Interviewer: One lysine stands out on this target: it sits in a helix, several glutamates lie near it in the chain, and four residues of the starting binder touch it. Which protein is it?

Designer: A response regulatory domain-containing protein from Nitrospirota; domains of this family typically receive a phosphate in bacterial signalling. The binder is a nanobody. Everything here is computed: the structures are models, and the verdicts on binding reflect how good each interface is predicted to be, with no experiment behind them.

Interviewer: Here are the two sequences, each numbered straight along its chain.

Target: MKILVVDDNKENLKLLNIIVESGGHITILARDGEEAVETAKREIPDLILMDIRMPKMDGIEAAKILKSEQSTAKIPIIALTAYAMIEEEEKLGKEWFDGYLTKPAGVKDILEVIDEITQQKGERYDTTD

Starting nanobody, the first reference: QVQLVESGGGLVQAGGSLRLSCAASGFTLAGSYVHWYRQAPGKEREWVAAIDSGGGETHYADSVKGRFTISRDNAKNTVYLQMNSLKPEDTAVYYCNVEKPVSTGFFLGYWGQGTQVTVSA

This is the structural model for those sequences.
């Protein structure tokens, strides 16, 4: 799959890139919400992994834009979040995300997200099987 | 396959009460985080209330605090929203949202179809 990873921290992006590619996927990187929106519209990734807290345009605003446009609205967006679920969910604007993964997240956690989304995409195609 | 069915909506006079239900099938609600949202015509969907997975901690939007109560009955696999002292401003479609745990720290979100609540003056 082609996976857009969005994080404002350069070292986090480097680590996530290594993890995603270790699973046999193609990684696309963005460092803020504005870049994420522009990149997703151009590249049409299969999945977006997006950190919520970013400068300029945060991940909630970016997800809202992407879900509001027909060309990108169907792309799964998984939020990466550090907060306790109840309080962070109140502020996440979660209607714009298909799910989320709490930090800290390791290699296994990231690859499980990718594998689950891959299965759901395959199940949609195989409903006539 | 997860299915969420909201029920209990209807027409009620201001000052009245309704109890909404969100019944889950295809998984056990115990361990899941559950929220109620609402959307009035021409407005964005807004968060109303939440109940956590672990201890029944509850949270409310300021606009409904003291009037609405979220609760869960794990034996019936159902979450409730008790709405008291209803106001015309509470008129909306109410949606149940469940965060289903897939693995440690990973959750997928599911939405019900919604139930209409109409509060007349």
């Amino acid at each position: 799959m082609k996976i857009l990873v969005v994080d404002d921290n350069k070292e986090n992006l480097k680590l996530l890139n290594i993890i995603v590619e270790s699973g046999g996927h193609i990684t696309i990187l963005a460092r803020d919400g504005e870049e994420a929106v522009e990149t997703a519209k151009r590249e049409i990734p299969d999945l977006i992994l997006m950190d919520i807290r970013m400068p300029k345009m945060d991940g909630i605003e970016a997800a809202k834009i992407l879900k509001s446009e027909q060309s990108t609205a169907k792309i799964p967006i998984i939020a990466l979040t550090a907060y306790a679920m109840i309080e962070e969910e109140e502020k996440l604007g979660k209607e714009w995300f298909d799910g989320y993964l709490t930090k800290p997240a390791g290699v296994k956690d990231i690859l499980e997200v990718i594998d689950e989304i891959t299965q759901q995409k395959g199940e949609r195609y195989d409903t006539t099987d | 396959q997860v299915q969420l069915v909201e029920s209990g909506g209807g027409l009620v006079q201001a000052g009245g009460s309704l109890r909404l239900s969100c019944a889950a099938s295809g998984f056990t609600l115990a361990g899941s985080y559950v929220h109620w949202y609402r959307q009035a015509p021409g407005k964005e969907r807004e968060w109303v209330a939440a109940i956590d997975s672990g201890g029944g901690e509850t949270h409310y939007a300021d606009s409904v605090k003291g009037r609405f109560t979220i609760s869960r009955d794990n034996a019936k696999n159902t979450v409730y929203l008790q709405m008291n002292s209803l106001k015309p401003e509470d008129t909306a479609v109410y949606y149940c949202n469940v965060e289903k745990p897939v693995s440690t720290g990973f959750f997928l979100g599911y939405w019900g179809q919604g139930t209409q609540v109409t509060v007349s003056a």

Interviewer: Where does that lysine fit in?

Designer: It is the target's K94. The binder's H35 and N97 hydrogen-bond to it, Y37 packs against it, and E99 forms a salt bridge with it. The rest of the interface is mostly the long CDR3 loop. Its backbone pairs with the target's D98, Y100 and T102, while V102, F106 and L108 lean on the helix carrying V113 and E116.

Interviewer: The first mutant has two substitutions in CDR3, G109->V and Y110->K. What happens?

Designer: Predicted affinity is essentially unchanged, so the reference stays. G109 offers only a backbone bond to D98. V109 keeps it and adds packing on D98, G99 and Y100. Y110 merely grazes Q120, and K110 finds no lasting partner. V102 also loses its packing on E116, which may offset the valine's gain.

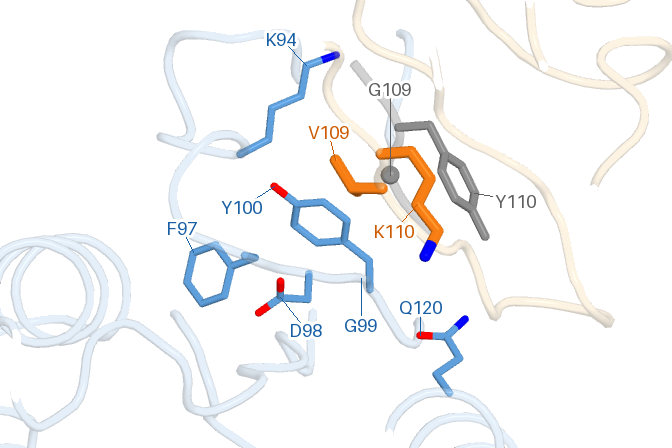
G109->V and Y110->K, with the old side chains in gray, the new ones in orange and target residues including D98, Y100 and Q120 in blue. The close-ups each come from a single predicted structure, whose polar contacts are dashed; the text goes by what most predictions agree on, which may be fewer bonds.

Interviewer: Next, from the same reference, F107->Q in CDR3.

Designer: The modelled interaction gets weaker, and the reference stands. F107 packs on the target's M85, and its backbone pairs with Y100. The model places Q107 without confidence, so its contacts can't be read. A likely reason is that a polar amide replaces a greasy aromatic ring.

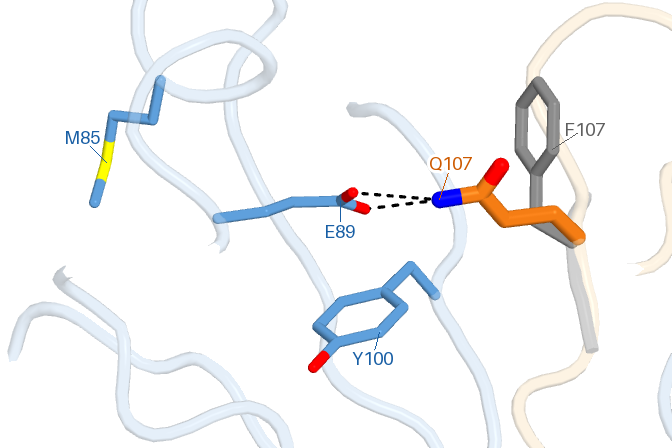
F107->Q beside the target's M85, E89 and Y100.

Interviewer: Then a pair: I51->E in CDR2 and F106->L in CDR3.

Designer: This mutant is expected to hurt binding, so it is dropped. I51 has no steady contact with the target, whereas F106 packs on V113 and E116. Neither new residue is placed reliably. Leucine is greasy but lacks the ring, which may matter; still, the pair can't show which substitution does the damage.

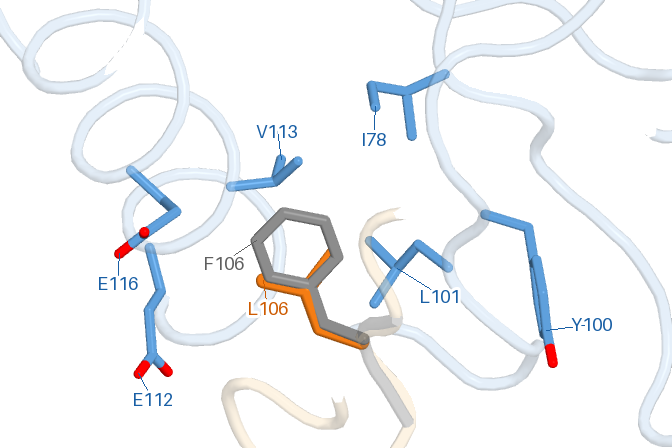
F106->L near the target's I78, L101, V113 and E116.

Interviewer: What about F106->P alone?

Designer: Predicted affinity is lower, and the reference is kept. This time position 106 is tested by itself. The phenylalanine's packing on V113 and E116 is at stake, and the model has no trustworthy position for P106. Proline is smaller, has no aromatic ring and stiffens the backbone, any of which could plausibly hurt.

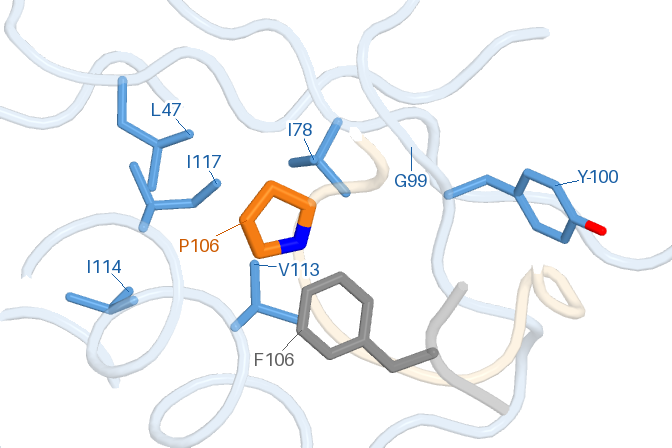
F106->P laid onto the earlier design's pose, near the target's I78, Y100, V113 and I117.

Interviewer: And Y33->W in CDR1 together with F106->Y?

Designer: Weaker again in the model; nothing is carried forward. Y33 only brushes the target's I86, while F106 has its packing on V113 and E116. Neither replacement settles into a dependable pose. Tyrosine keeps the ring but adds a polar hydroxyl, perhaps unwelcome against V113, though W33 could equally be responsible.

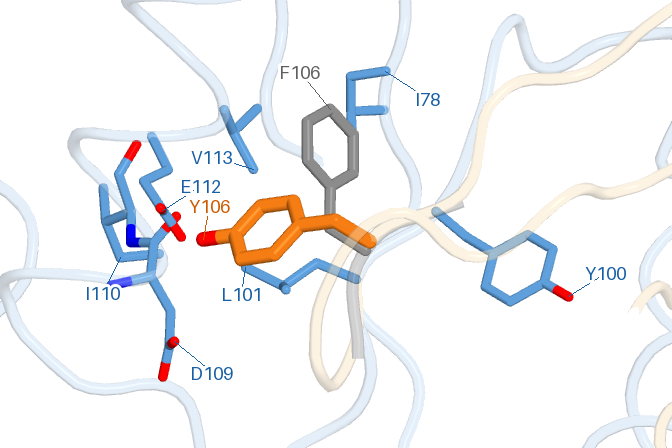
F106->Y laid onto the earlier design's pose, near the target's I78, L101, E112 and V113.

Interviewer: Now two residues that touch K94: H35->Y in CDR1 and E99->H in CDR3.

Designer: The pair is expected to hurt, and the reference remains. H35 hydrogen-bonds to K94, and E99 adds a salt bridge. The contacts of Y35 and H99 are too uncertain to describe. Histidine lacks glutamate's full negative charge, so a weaker hold on the lysine is a reasonable inference, but the two effects aren't separated.

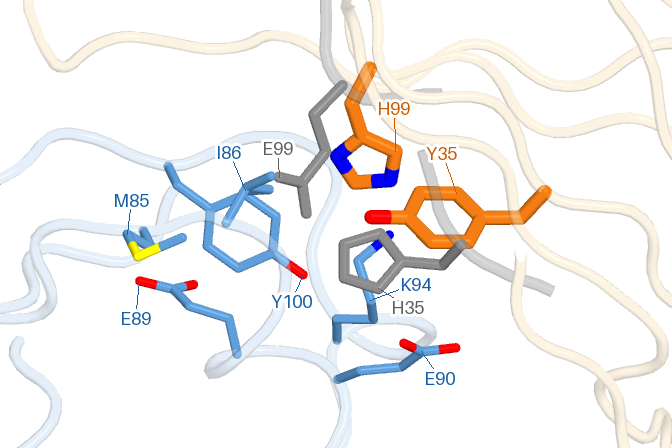
H35->Y and E99->H around the target's K94, with E89, E90 and Y100 nearby.

Interviewer: S103->R and F107->L, both in CDR3?

Designer: Predicted affinity drops, so this mutant goes no further. S103 hydrogen-bonds to the target's E112, and F107 packs on M85 while pairing with Y100. Neither substitution has a reliable modelled position. R103 could in principle attract E112 by charge, yet the pair still loses. L107 gives up the aromatic ring, as Q107 did, which may contribute.

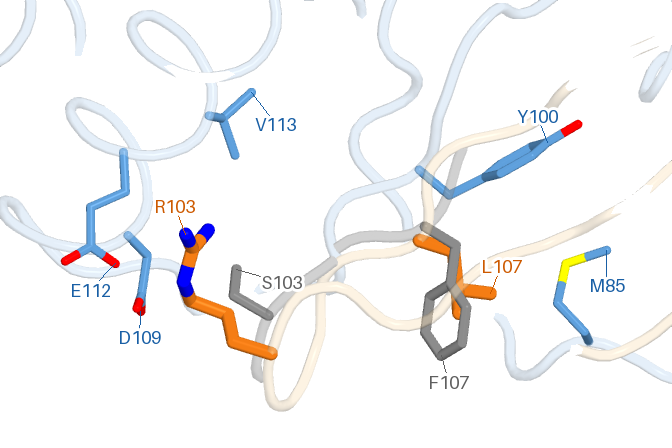
S103->R and F107->L near the target's M85, Y100, E112 and V113.

Interviewer: Back to position 109, with G109->L alone.

Designer: The modelled interaction gets stronger, and this mutant becomes the new reference. The glycine has only its backbone bond to D98. L109 keeps that bond and packs on K94, F97, D98, G99 and Y100. The single substitution isolates the effect: a larger greasy side chain probably fills space the glycine leaves empty.

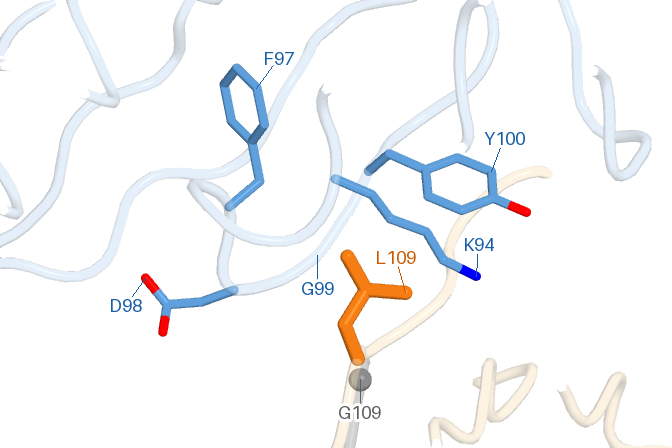
G109->L among the target's K94, F97, D98, G99 and Y100.

Interviewer: On that L109 background, H35->F and G105->V?

Designer: Predicted affinity is lower, and the L109 reference holds. F35 swaps the bond to K94 for packing on E89. V105 gains packing on L101 and D109 and keeps the backbone pairing with T102, but loses G105's additional backbone bond there. F106 picks up I78, while S103 loses E112. Lost polar contacts may outweigh the new packing, though the pair leaves the blame open.

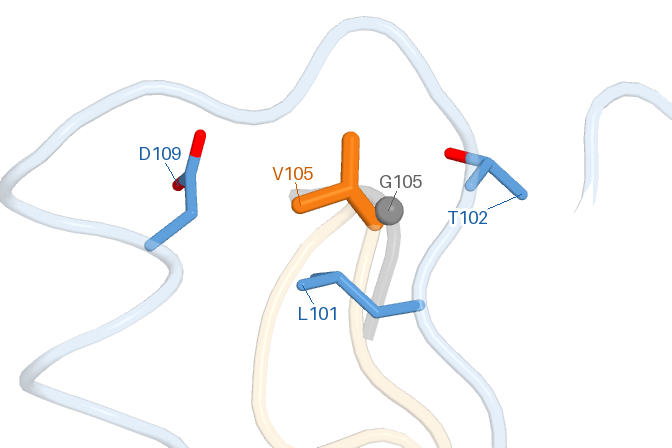
G105->V beside the target's L101, T102 and D109.

Interviewer: F107->L with L109->T?

Designer: Predicted affinity is far lower, and the reference is unchanged. In it, F107 pairs with and packs on Y100, and L109 covers the stretch from K94 to Y100. Neither new residue is confidently placed. The mutant trades a ring for leucine and a greasy leucine for smaller, more polar threonine, so reduced hydrophobic cover is a fair guess, with the shares unknown.

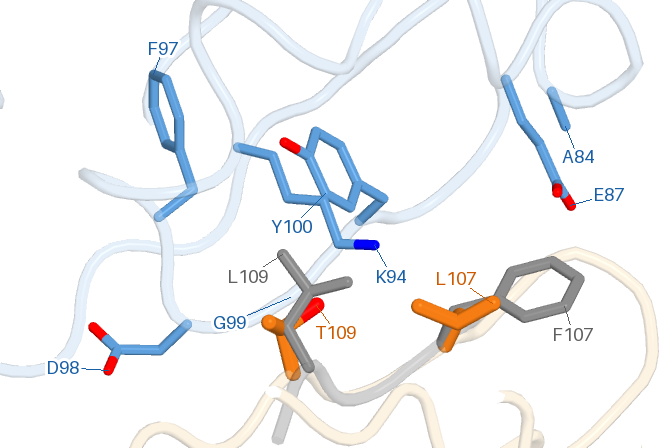
F107->L and L109->T near the target's K94, F97, D98 and Y100.

Interviewer: V102->W and S103->N, at the helix?

Designer: This one is expected to hurt badly, so it is set aside. V102 makes only slight contact with E116, and S103 hydrogen-bonds to E112. The model can't fix either new side chain. Tryptophan is much bulkier than valine and may not fit, but asparagine changes at the same time.

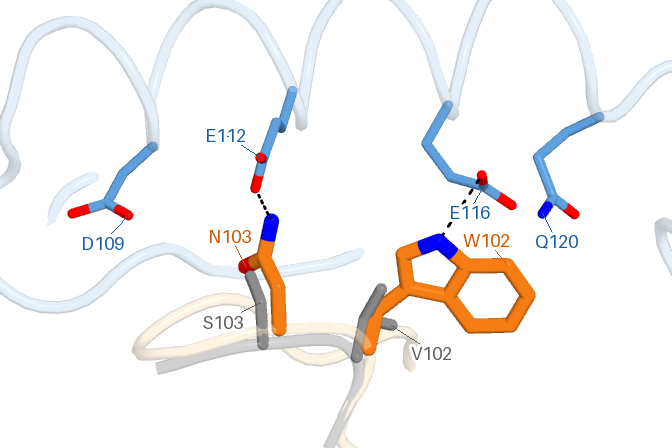
V102->W and S103->N near the target's D109, E112, E116 and Q120.

Interviewer: A gentler one: L108->I.

Designer: No real change is predicted, so the reference stays put. L108 packs on the target's E116, and I108 does the same. The two side chains are equally greasy and the same size, which fits the result.

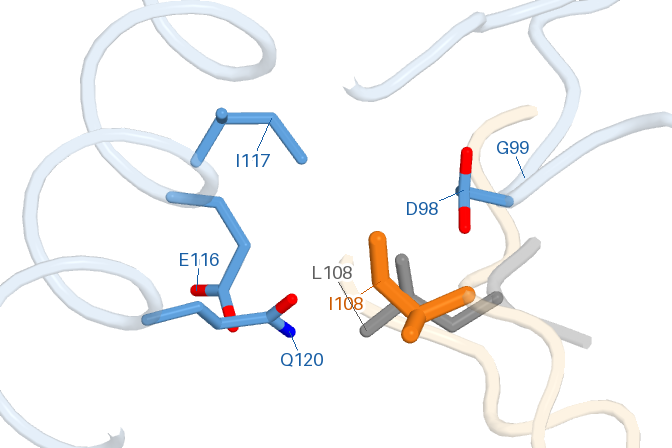
L108->I near the target's D98, G99, E116 and I117.

Interviewer: V34->N in CDR1 with G105->N in CDR3?

Designer: Predicted affinity is higher, and both substitutions enter the new reference. Position 34 has no steady contact before or after. N105 keeps the backbone pairing with T102, packs on L101, and uses its side chain to hydrogen-bond to T102's backbone and to D109. F106 also gains packing on I78. The contacts point to N105, whose polar side chain can bond where glycine has none, but V34->N isn't ruled out as a contributor.

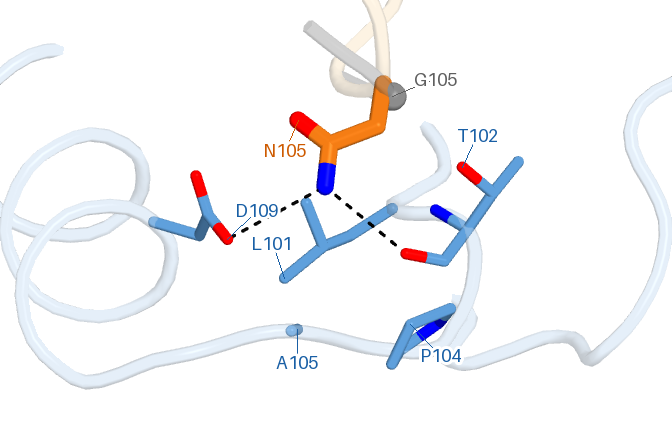
G105->N among the target's L101, T102, P104, A105 and D109.

Interviewer: With that in place, L108->Y?

Designer: The modelled interaction gets weaker, and the reference is kept. L108 packs on E116; Y108 instead reaches D98, I117 and Q120. That is more partners, so the contacts alone don't explain the drop. Tyrosine's extra bulk may suit this spot poorly.

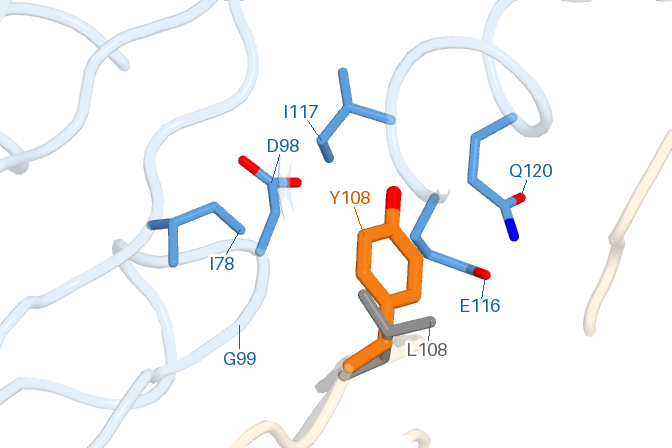
L108->Y near the target's D98, E116, I117 and Q120.

Interviewer: N97->W, beside the lysine?

Designer: It is predicted to bind less well, so N97 remains. The asparagine hydrogen-bonds to K94, whereas W97 only packs on it. Around it, Y33 loses its packing on I86, Y37 its bond to K94, and W111 its packing on K94. A bulky tryptophan probably disturbs its neighbours as well as giving up the polar contact.

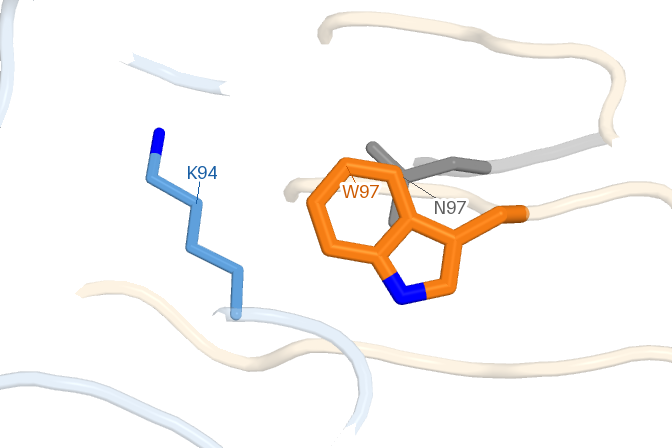
N97->W beside the target's K94.

Interviewer: F106->H and L108->A together?

Designer: A large predicted loss, and the reference survives. F106 packs on I78, V113 and E116, and L108 on E116. Neither replacement is modelled with confidence. Histidine is more polar than phenylalanine, and alanine is far smaller than leucine, so lost greasy surface is plausible, without saying which matters more.

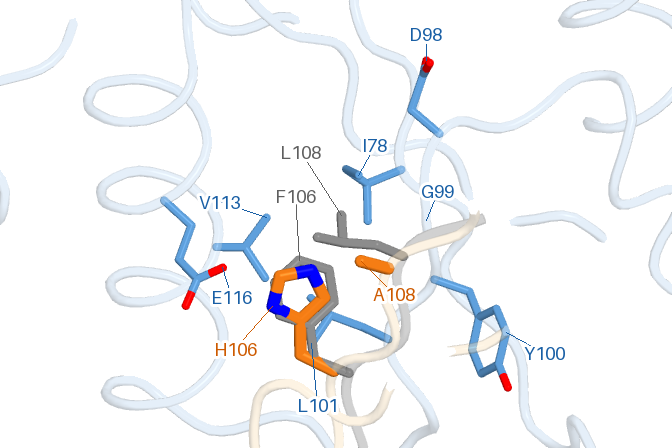
F106->H and L108->A near the target's I78, Y100, V113 and E116.

Interviewer: Y33->K in CDR1 and E99->D in CDR3?

Designer: This mutant is expected to help and becomes the reference. Y33 packs on I86; K33 only lightly touches I86 and E89. D99 keeps E99's salt bridge to K94 and its hydrogen bond and packing with Y100, but sits near E89, a like charge. H35 gains a bond to K94 as Y37 loses one, and the binder's E44 now lies close to E95, also alike in charge. The positive K33 may ease the acidic surroundings, but the contacts don't clearly account for the gain.

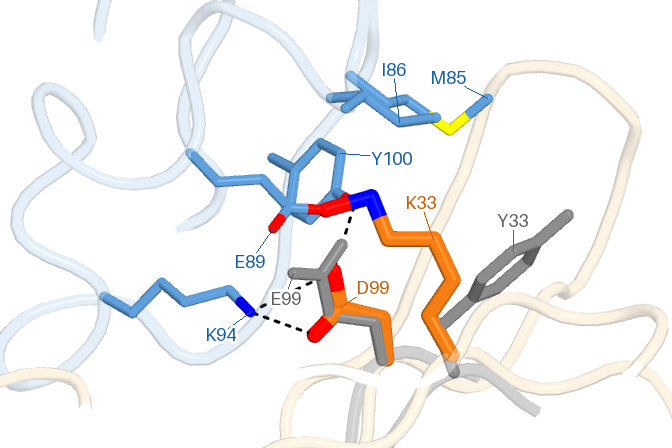
Y33->K and E99->D near the target's I86, E89, K94 and Y100.

Interviewer: And on that background, L108->N?

Designer: Predicted affinity falls sharply, so L108 stays. The leucine packs on E116; N108 has no dependable placement. Swapping a greasy side chain for a polar one is the likely fault.

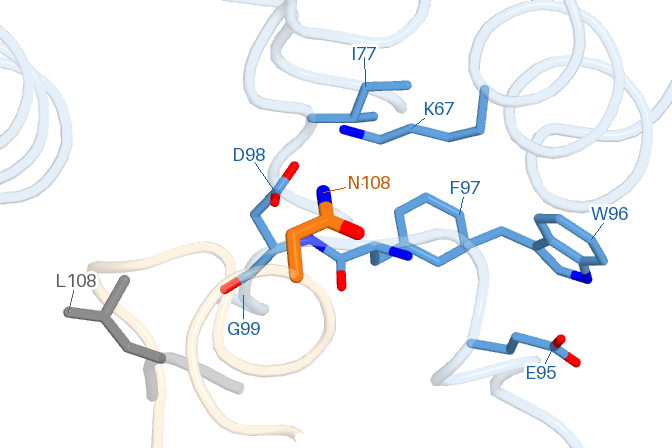
L108->N laid onto the earlier design's pose, near the target's K67, E95, F97 and D98.

Interviewer: So which design finishes on top?

Designer: The reference with Y33->K, V34->N, E99->D, G105->N and G109->L. Its predicted affinity is far higher than the start's, and the model is moderately confident in its interface.

Best design: QVQLVESGGGLVQAGGSLRLSCAASGFTLAGSKNHWYRQAPGKEREWVAAIDSGGGETHYADSVKGRFTISRDNAKNTVYLQMNSLKPEDTAVYYCNVDKPVSTNFFLLYWGQGTQVTVSA

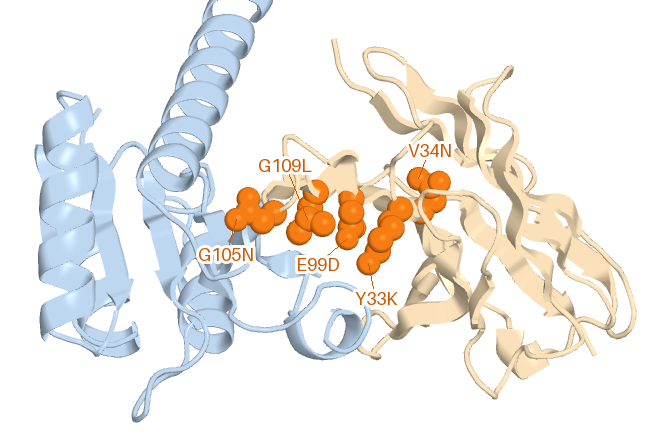
The whole final complex, with the target in pale blue, the nanobody in pale orange and the side chains that differ from the start as orange spheres.

Interviewer: What, then, does this target want from a binder?

Designer: The predictions favor polar and acidic side chains around K94. Asparagine at 97 beats tryptophan, and an acid at 99, glutamate or aspartate, holds the salt bridge. H35 looks worth keeping, though both of its replacements were tested in pairs.

Along D98 to T102, they favor a CDR3 strand whose backbone pairs with the target. Leucine at 109 covers that stretch better than glycine. Position 107 wants phenylalanine; glutamine alone weakens the model. Asparagine at 105 looks useful for its side-chain bond to T102's backbone, but it arrived with V34->N. Y33->K likewise can't be separated from E99->D.

Against I78, V113 and E116, phenylalanine at 106 and leucine or isoleucine at 108 fit best. Proline at 106, and asparagine or tyrosine at 108, each hurt alone.

What to avoid is polar or oversized side chains in the greasy CDR3 positions, and loss of the polar hold on K94. Acids near E89 and E95 deserve caution too, although the best model tolerates two.